# Changing a nanobody against a PAS domain-containing protein

The target is a PAS domain-containing protein.

Target sequence: MEEVCEQLKPILEESEQAIYVYLDDDHKICNKKFASLLGYSSAMEWSEIQESLLDTCVEDDGSRETLVSAYQNAVESFTGSCIDVTWKKKNGNNVKTKLILVPYIYNNHLFALHFVSKD

Starting nanobody, numbered sequentially rather than by an antibody scheme: QVKLQESGGGLVQPGESLTLSCAVSVRYFSAYNLGWYRQAPGKQREMVASIDVYGYTKYLDSVKGRFTVSRDNTKNTVKLQMNSLKPEDTAIYYCNAETTRNGELYEYWGQGTQVTVSS

Here is the predicted structure of the unmutated complex.
């Protein structure tokens, strides 16, 4: 899994877009733009949250269900999608976003890149 | 071929603990929502606990605070830690795995493991 993280680092660090990745071993990583979008002081602070992503950072069941189905389709069908998610920021306020999920495979690890745009 | 195999059931006294484990043989375990259901004689099967692809958990109200579901994507296992067991928890416990492929839900079940809490 370290190899996957090293592969993704240049994309995450250089991108002008907010990006997060949920790896197939339950590790999560993001870039600074995504962490800032949710009000976290760093990508590491967000990545080290021990509670589930959907419990900590997602406000409503509709957004949770949409994210789960999109991730399943990305991995099971190698299918990209565009979805709407309402996030809960660290301060408790909400932010509405569009997510583009893109399936990604590297060294037999299959997961999805999540590109996040504020609405 | 999808195969789910439960273990860890048995006979215990009220107030004791058990850990159920389910080994899940699937291609992309990380794409599956996982859950534990139970069925007592003469009753309908009910969801006890679930954990989705992003680690979000749900629990039956009567087990909240006593039961904990967890997943290990590196070992392809889902576990149910059952604390403070009561006679009403007596049932056959079933492992469940579900995913979405091409917009359609696919669901798989284990054979079940008996949990008996003496009265």

All structures and binding outcomes here come from computed predictions, not measurements.

## 1. Positions 54, 100 and 102

The first design gives the nanobody isoleucine in place of Tyr54, lysine in place of Thr100 and valine in place of Asn102. Tyr54, in CDR2, sits among target Tyr22, Leu53, Leu54, Leu67, Val68 and Tyr71 and hydrogen-bonds to Tyr22 and His114. In CDR3, Thr100 bonds to target Gln72, and Asn102 to target Asn73 and Ser77.

The combination is predicted to diminish binding sharply, leaving no reliable pose. Losing the ring from that hydrophobic pocket may matter, but the three changes cannot be separated.

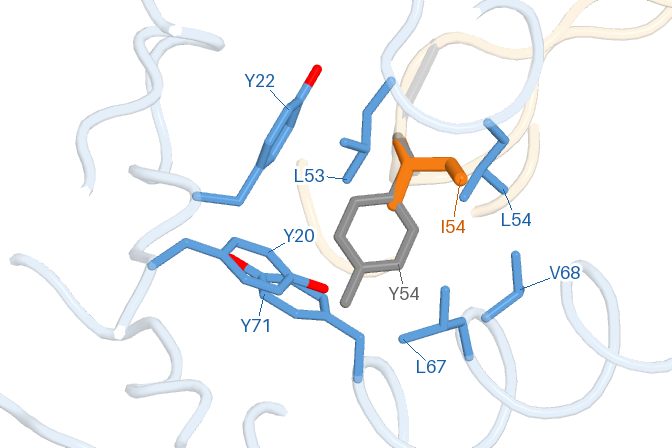
Isoleucine (orange) in place of Tyr54 (gray), laid onto the earlier pose, with target residues including Tyr22 and Tyr71 in blue. Each close-up shows one of several predicted models, with close polar atoms joined by dashes; only those that persist from model to model count as bonds in the text.

## 2. Positions 32, 56 and 100

The starting nanobody now takes histidine in place of Tyr32 (CDR1), leucine in place of Tyr56 (CDR2) and arginine in place of Thr100. Tyr32 touches target Glu76, Tyr56 lies against target Leu54, Asp55 and Arg64, and Thr100 bonds to target Gln72.

This is predicted to boost binding and becomes the best design so far. Leu56 contacts target Ser52, Leu54 and Asp55, its backbone bonding to Ser52. Arg100 rests against target Ser69 and Gln72, His32 makes little contact, and Thr99 gains a hydrogen bond to target Glu76. Arginine may suit this acidic target, though no change is isolated.

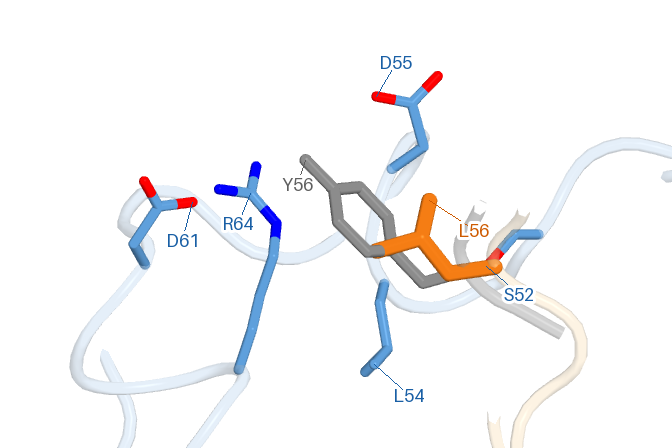
Leucine in place of Tyr56, beside target Ser52, Leu54 and Asp55.

## 3. Positions 53, 54 and 55

CDR2 receives alanine in place of Val53, serine in place of Tyr54 and lysine in place of Gly55. Val53 touches target Val68 and Tyr71, Tyr54 fills the pocket, and Gly55 grazes target Tyr22 and Ser52.

Predicted binding diminishes greatly, and no convincing complex forms. The two shortened side chains probably leave hydrophobic surface uncovered, while lysine may crowd the loop.

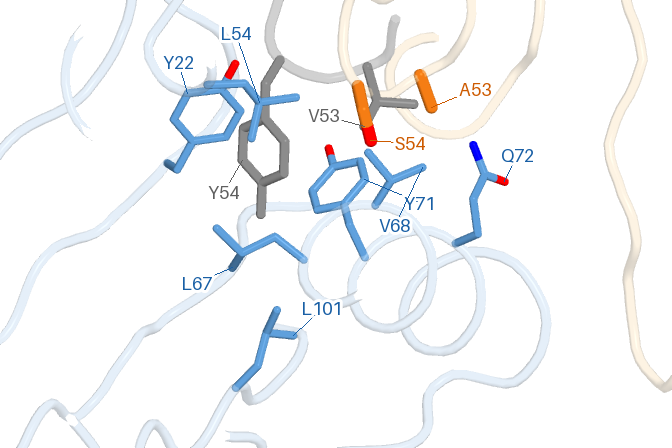
Serine in place of Tyr54 and alanine in place of Val53, near target Tyr22, Val68 and Tyr71.

## 4. Positions 56 and 99

Next come alanine in place of Leu56, which contacts target Ser52, Leu54 and Asp55, and valine in place of Thr99, a CDR3 residue bonded to target Glu76.

The pair is predicted to diminish binding severely, with no dependable pose. Alanine offers less packing and valine lacks threonine's hydroxyl, so either could be responsible.

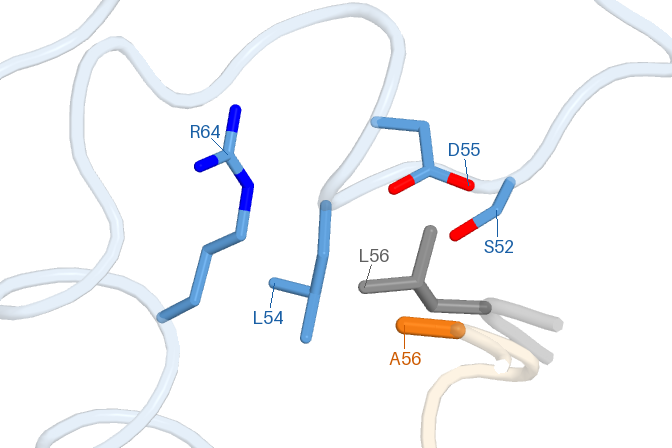
Alanine in place of Leu56, near target Ser52, Leu54 and Asp55.

## 5. Position 98

The only change is aspartate in place of Glu98, whose backbone in CDR3 hydrogen-bonds to target Gln72.

It is predicted to diminish binding. Asp98 has no lasting target contact, several CDR1 and CDR2 contacts shift, and nanobody Asp72 approaches the like-charged target Asp24. The shorter side chain may alter how the nanobody sits.

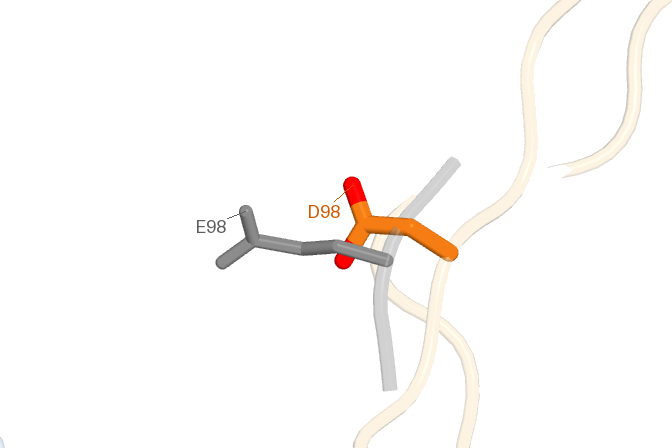
Aspartate in place of Glu98, with no target residue near enough to draw.

## 6. Positions 30 and 54

This design has isoleucine in place of Ser30, a CDR1 contact for target Asp24, and arginine in place of the pocket-filling Tyr54.

Modelled binding diminishes steeply, and the nanobody cannot be placed reliably. A charge in a largely hydrophobic pocket is probably costly, although Ile30 may contribute.

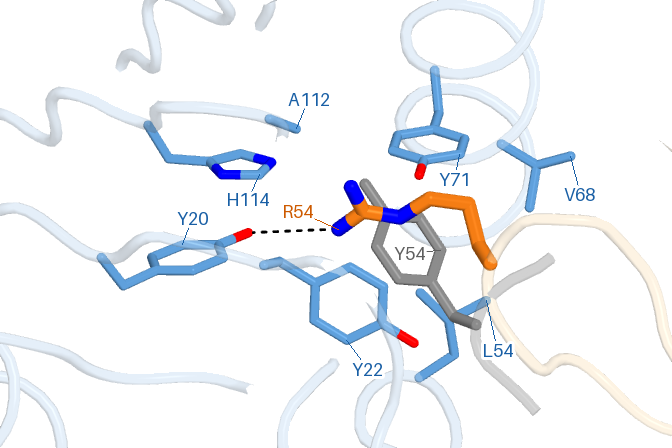
Arginine in place of Tyr54, among target Tyr22, Tyr71 and His114.

## 7. Positions 53 and 99

Methionine in place of Val53 accompanies glutamine in place of Thr99. The valine rests on target Val68 and Tyr71, and the threonine bonds to target Glu76.

Together they are predicted to diminish binding greatly. No trustworthy pose emerges, perhaps because one or both sites lack room for a longer side chain.

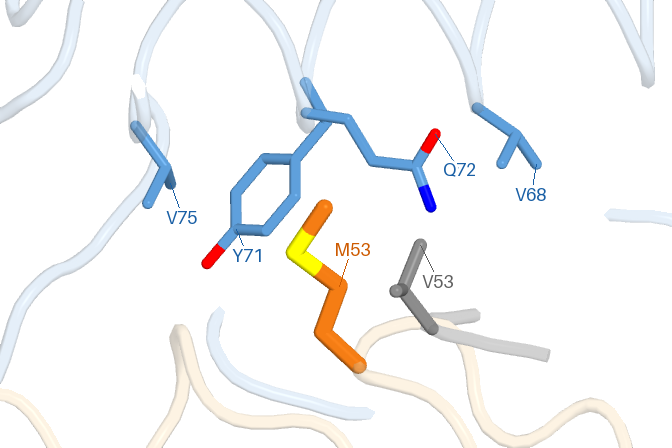
Methionine in place of Val53, near target Val68, Tyr71 and Gln72.

## 8. Positions 30 and 56

Here the nanobody carries histidine in place of Ser30 and glutamate in place of Leu56. The serine touches target Asp24, and the leucine target Ser52, Leu54 and Asp55.

Predicted binding is about unchanged, so design 2 stays. His30 adds contacts with target Tyr71 and Val75 and bonds to the backbone of target Leu110. Glu56 loses target Ser52 and brings negative charge near Asp55. A gain and a cost may be cancelling.

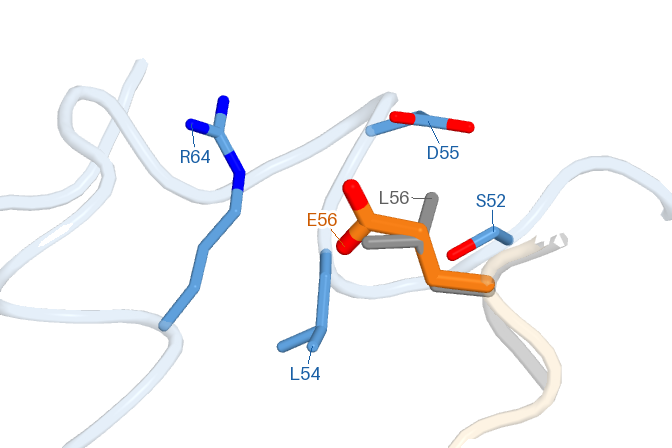
Glutamate in place of Leu56, beside target Leu54 and Asp55.

## 9. Position 32

Tyrosine in place of His32 restores the starting residue where histidine only brushes target Gln72 and Glu76.

Binding is predicted to hold roughly steady, and His32 is kept. Tyrosine is just as peripheral, though some contacts elsewhere drop out. This suggests that design 2 owes its gain to Leu56, Arg100 or both.

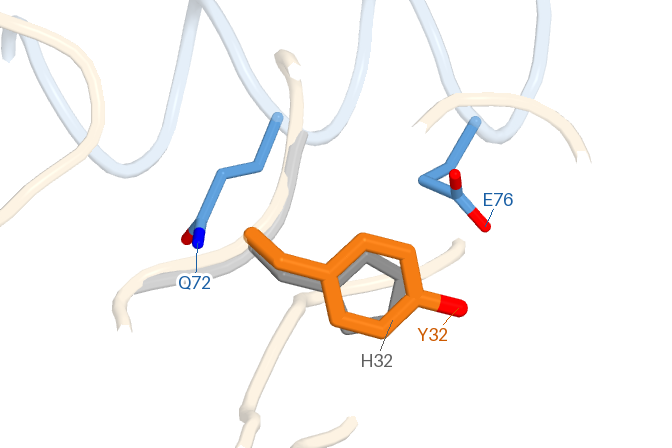
Tyrosine in place of His32, near target Gln72 and Glu76.

## 10. Positions 28 and 54

The changes are phenylalanine in place of Tyr28, a CDR1 residue lying on target Val75, Glu76 and Leu110, and tryptophan in place of Tyr54 in the pocket.

They are predicted to diminish binding. Phe28 keeps the same partners. Trp54 stays in the pocket and gains a backbone bond to target Ser52, but loses target Leu53, Leu67 and Val68 and the hydrogen bonds to Tyr22 and His114. The larger ring seems the likelier cause.

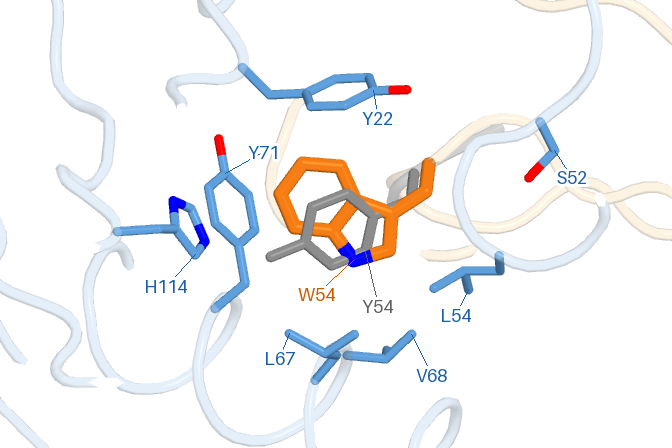
Tryptophan in place of Tyr54, among target Tyr22, Tyr71 and His114.

## 11. Positions 54 and 99

Alanine in place of the pocket residue Tyr54 is paired with valine in place of Thr99, the partner of target Glu76.

Expected binding diminishes drastically, without a credible pose. An emptied pocket and a missing hydroxyl at position 99 are both plausible reasons.

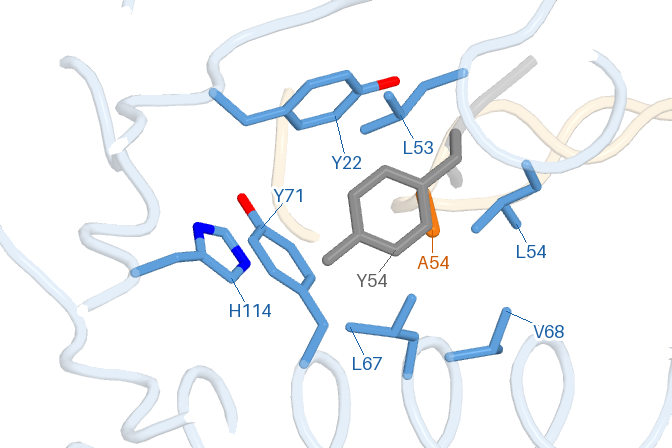
Alanine in place of Tyr54, among target Tyr22, Leu67 and Tyr71.

## 12. Positions 57 and 98

This design combines lysine in place of Thr57, a CDR2 residue with no stable target contact, and aspartate in place of Glu98, whose backbone bonds to target Gln72.

The pair is predicted to boost binding, and both changes join the best design so far. Asp98 keeps the backbone bond, while Lys57 finds no steady partner. Only the lysine distinguishes this from design 5, and contacts do not explain its effect. Longer-range attraction to the acidic target is one possibility.

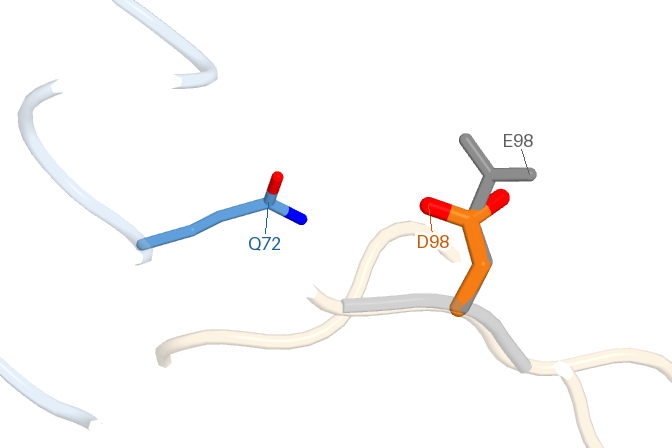
Aspartate in place of Glu98, beside target Gln72.

## 13. Position 54

Glutamine goes in place of Tyr54, which fills the pocket and now hydrogen-bonds to target Tyr22, Ser52 and His114.

This change alone is predicted to diminish binding sharply, and the pose becomes uncertain. Glutamine can form hydrogen bonds, so the pocket probably also needs the ring's broad hydrophobic face.

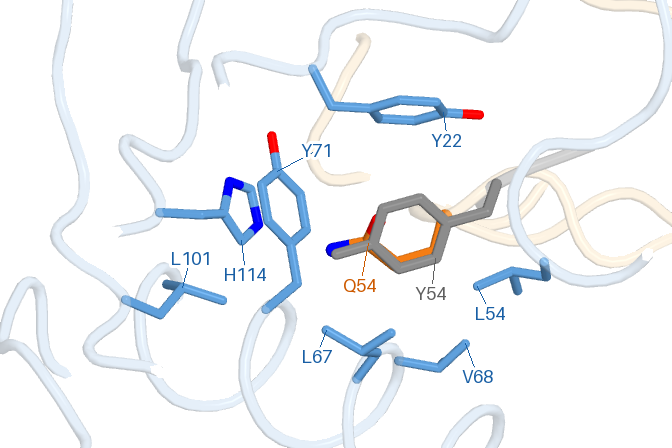
Glutamine in place of Tyr54, among target Tyr22, Tyr71 and His114.

## 14. Positions 54, 101 and 102

The nanobody takes phenylalanine in place of Tyr54 in the pocket, alanine in place of Arg101 and phenylalanine in place of Asn102. In CDR3, Arg101 forms a salt bridge with target Glu76, and Asn102 bonds to target Asn73 and Ser77.

Predicted binding diminishes greatly, and the pose changes. Phe54 only grazes target His109, Ala101 touches target Leu110, and Phe102 settles against a patch including target Tyr22, Tyr71 and Val75. With polar anchors gone, the new ring may draw CDR3 toward that hydrophobic surface.

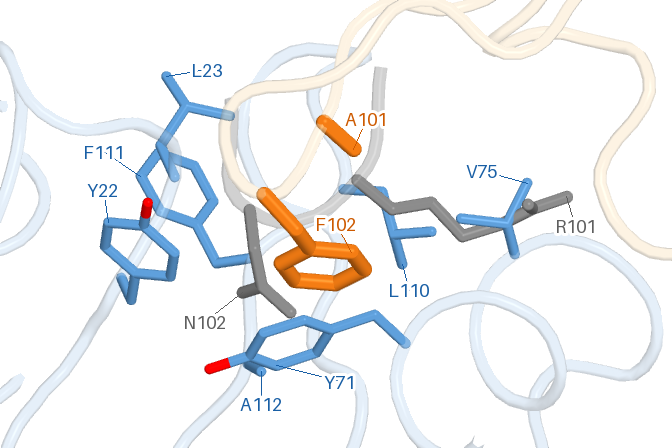
Phenylalanine in place of Asn102 and alanine in place of Arg101, with the old binder laid onto the new pose, near target Tyr22, Tyr71 and Leu110.

## 15. Positions 28 and 31

CDR1 gets phenylalanine in place of both Tyr28 and Ala31. Each original residue touches target Val75 and Glu76. Tyr28 also reaches target Leu110, and Ala31's backbone bonds to target Gln72.

The design is predicted to diminish binding severely. Phe31 keeps that bond and contacts target Tyr71, Val75 and Leu110, but Phe28 retains only Leu110, and nanobody framework Asn73 loses its bond to target Asp24. Bulk at position 31 may displace its neighbours.

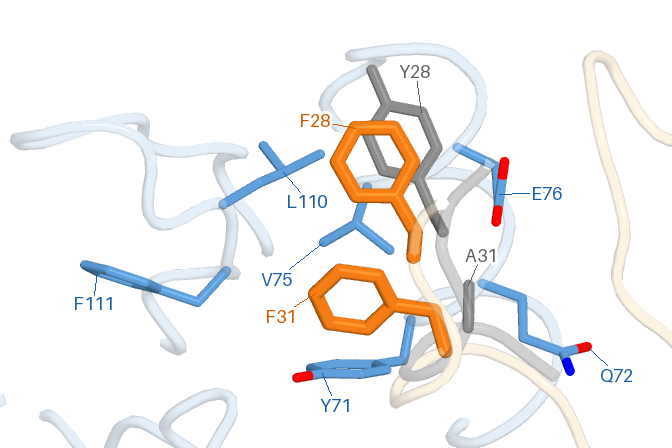
Phenylalanine in place of Ala31 and Tyr28, near target Tyr71, Val75 and Leu110.

## 16. Position 103

Aspartate goes in place of Gly103, a CDR3 residue whose backbone bonds to target Asn73.

The change is predicted to boost binding and is carried forward. Asp103 keeps the backbone bond and adds a side-chain hydrogen bond to the same asparagine. That probably steadies the loop, although contacts also shift elsewhere, with nanobody Asp52 reaching target Val68 and the bonds to target Ser52 disappearing.

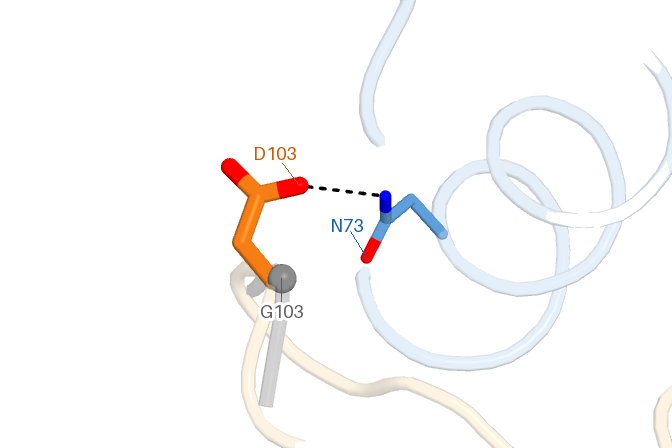
Aspartate in place of Gly103, beside target Asn73.

## 17. Position 31

This design has isoleucine in place of Ala31, which lies against target Val75 and Glu76 and bonds through its backbone to Gln72.

Computed binding diminishes steeply. Ile31 keeps those contacts and adds target Tyr71, while nanobody Tyr28 loses target Glu76. Such small shifts hardly explain the drop, but alongside design 15 they suggest a tight space.

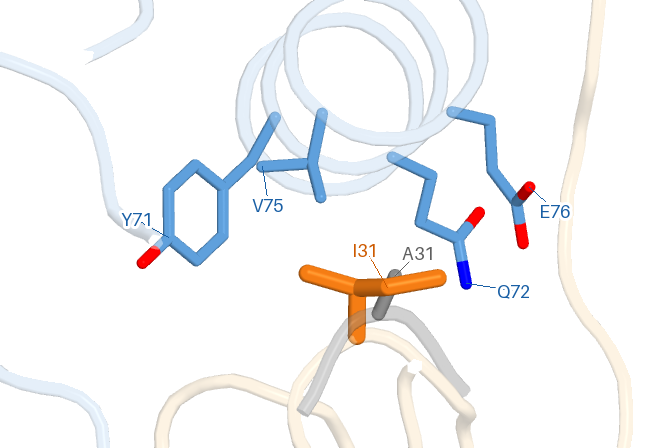
Isoleucine in place of Ala31, near target Tyr71, Val75 and Glu76.

## What the predictions favor

Design 16 is the best overall and is predicted to boost binding greatly over the start. Its changes are His32, Leu56, Lys57, Asp98, Arg100 and Asp103.

Final sequence: QVKLQESGGGLVQPGESLTLSCAVSVRYFSAHNLGWYRQAPGKQREMVASIDVYGLKKYLDSVKGRFTVSRDNTKNTVKLQMNSLKPEDTAIYYCNADTRRNDELYEYWGQGTQVTVSS

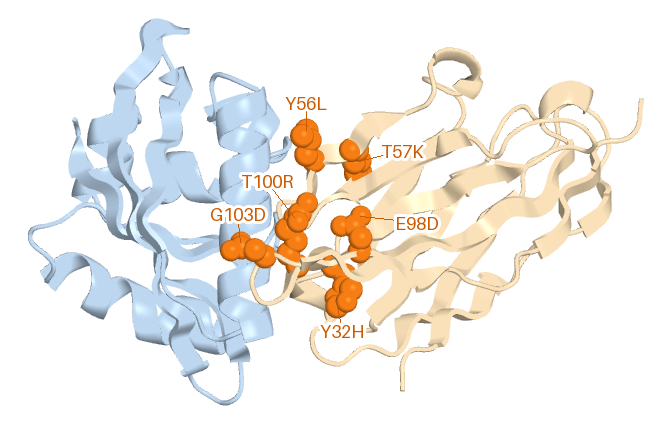
The final complex, with the target pale blue, the nanobody pale orange and side chains that differ from the start as orange spheres.

The predictions favor tyrosine at nanobody position 54, packed among target Tyr22, Leu54, Leu67, Val68 and Tyr71 and hydrogen-bonded to His114. Around it, the favored nanobody has compact hydrophobic residues at 53 and 56, tyrosine at 28 and a small alanine at 31.

CDR3 supplies the polar contacts. Thr99 and Arg101 hold target Glu76, Asn102 and Asp103 bond to target Asn73, Asn102 also reaches target Ser77, and Asp98's backbone meets target Gln72. Aspartate at 98 is favored only alongside Lys57.

The predictions argue against non-aromatic residues at 54 and bulk at 31. On the weaker evidence of combined changes, they also discourage tryptophan at 54, resizing Val53, and removing CDR3's hydrogen bonds and salt bridge.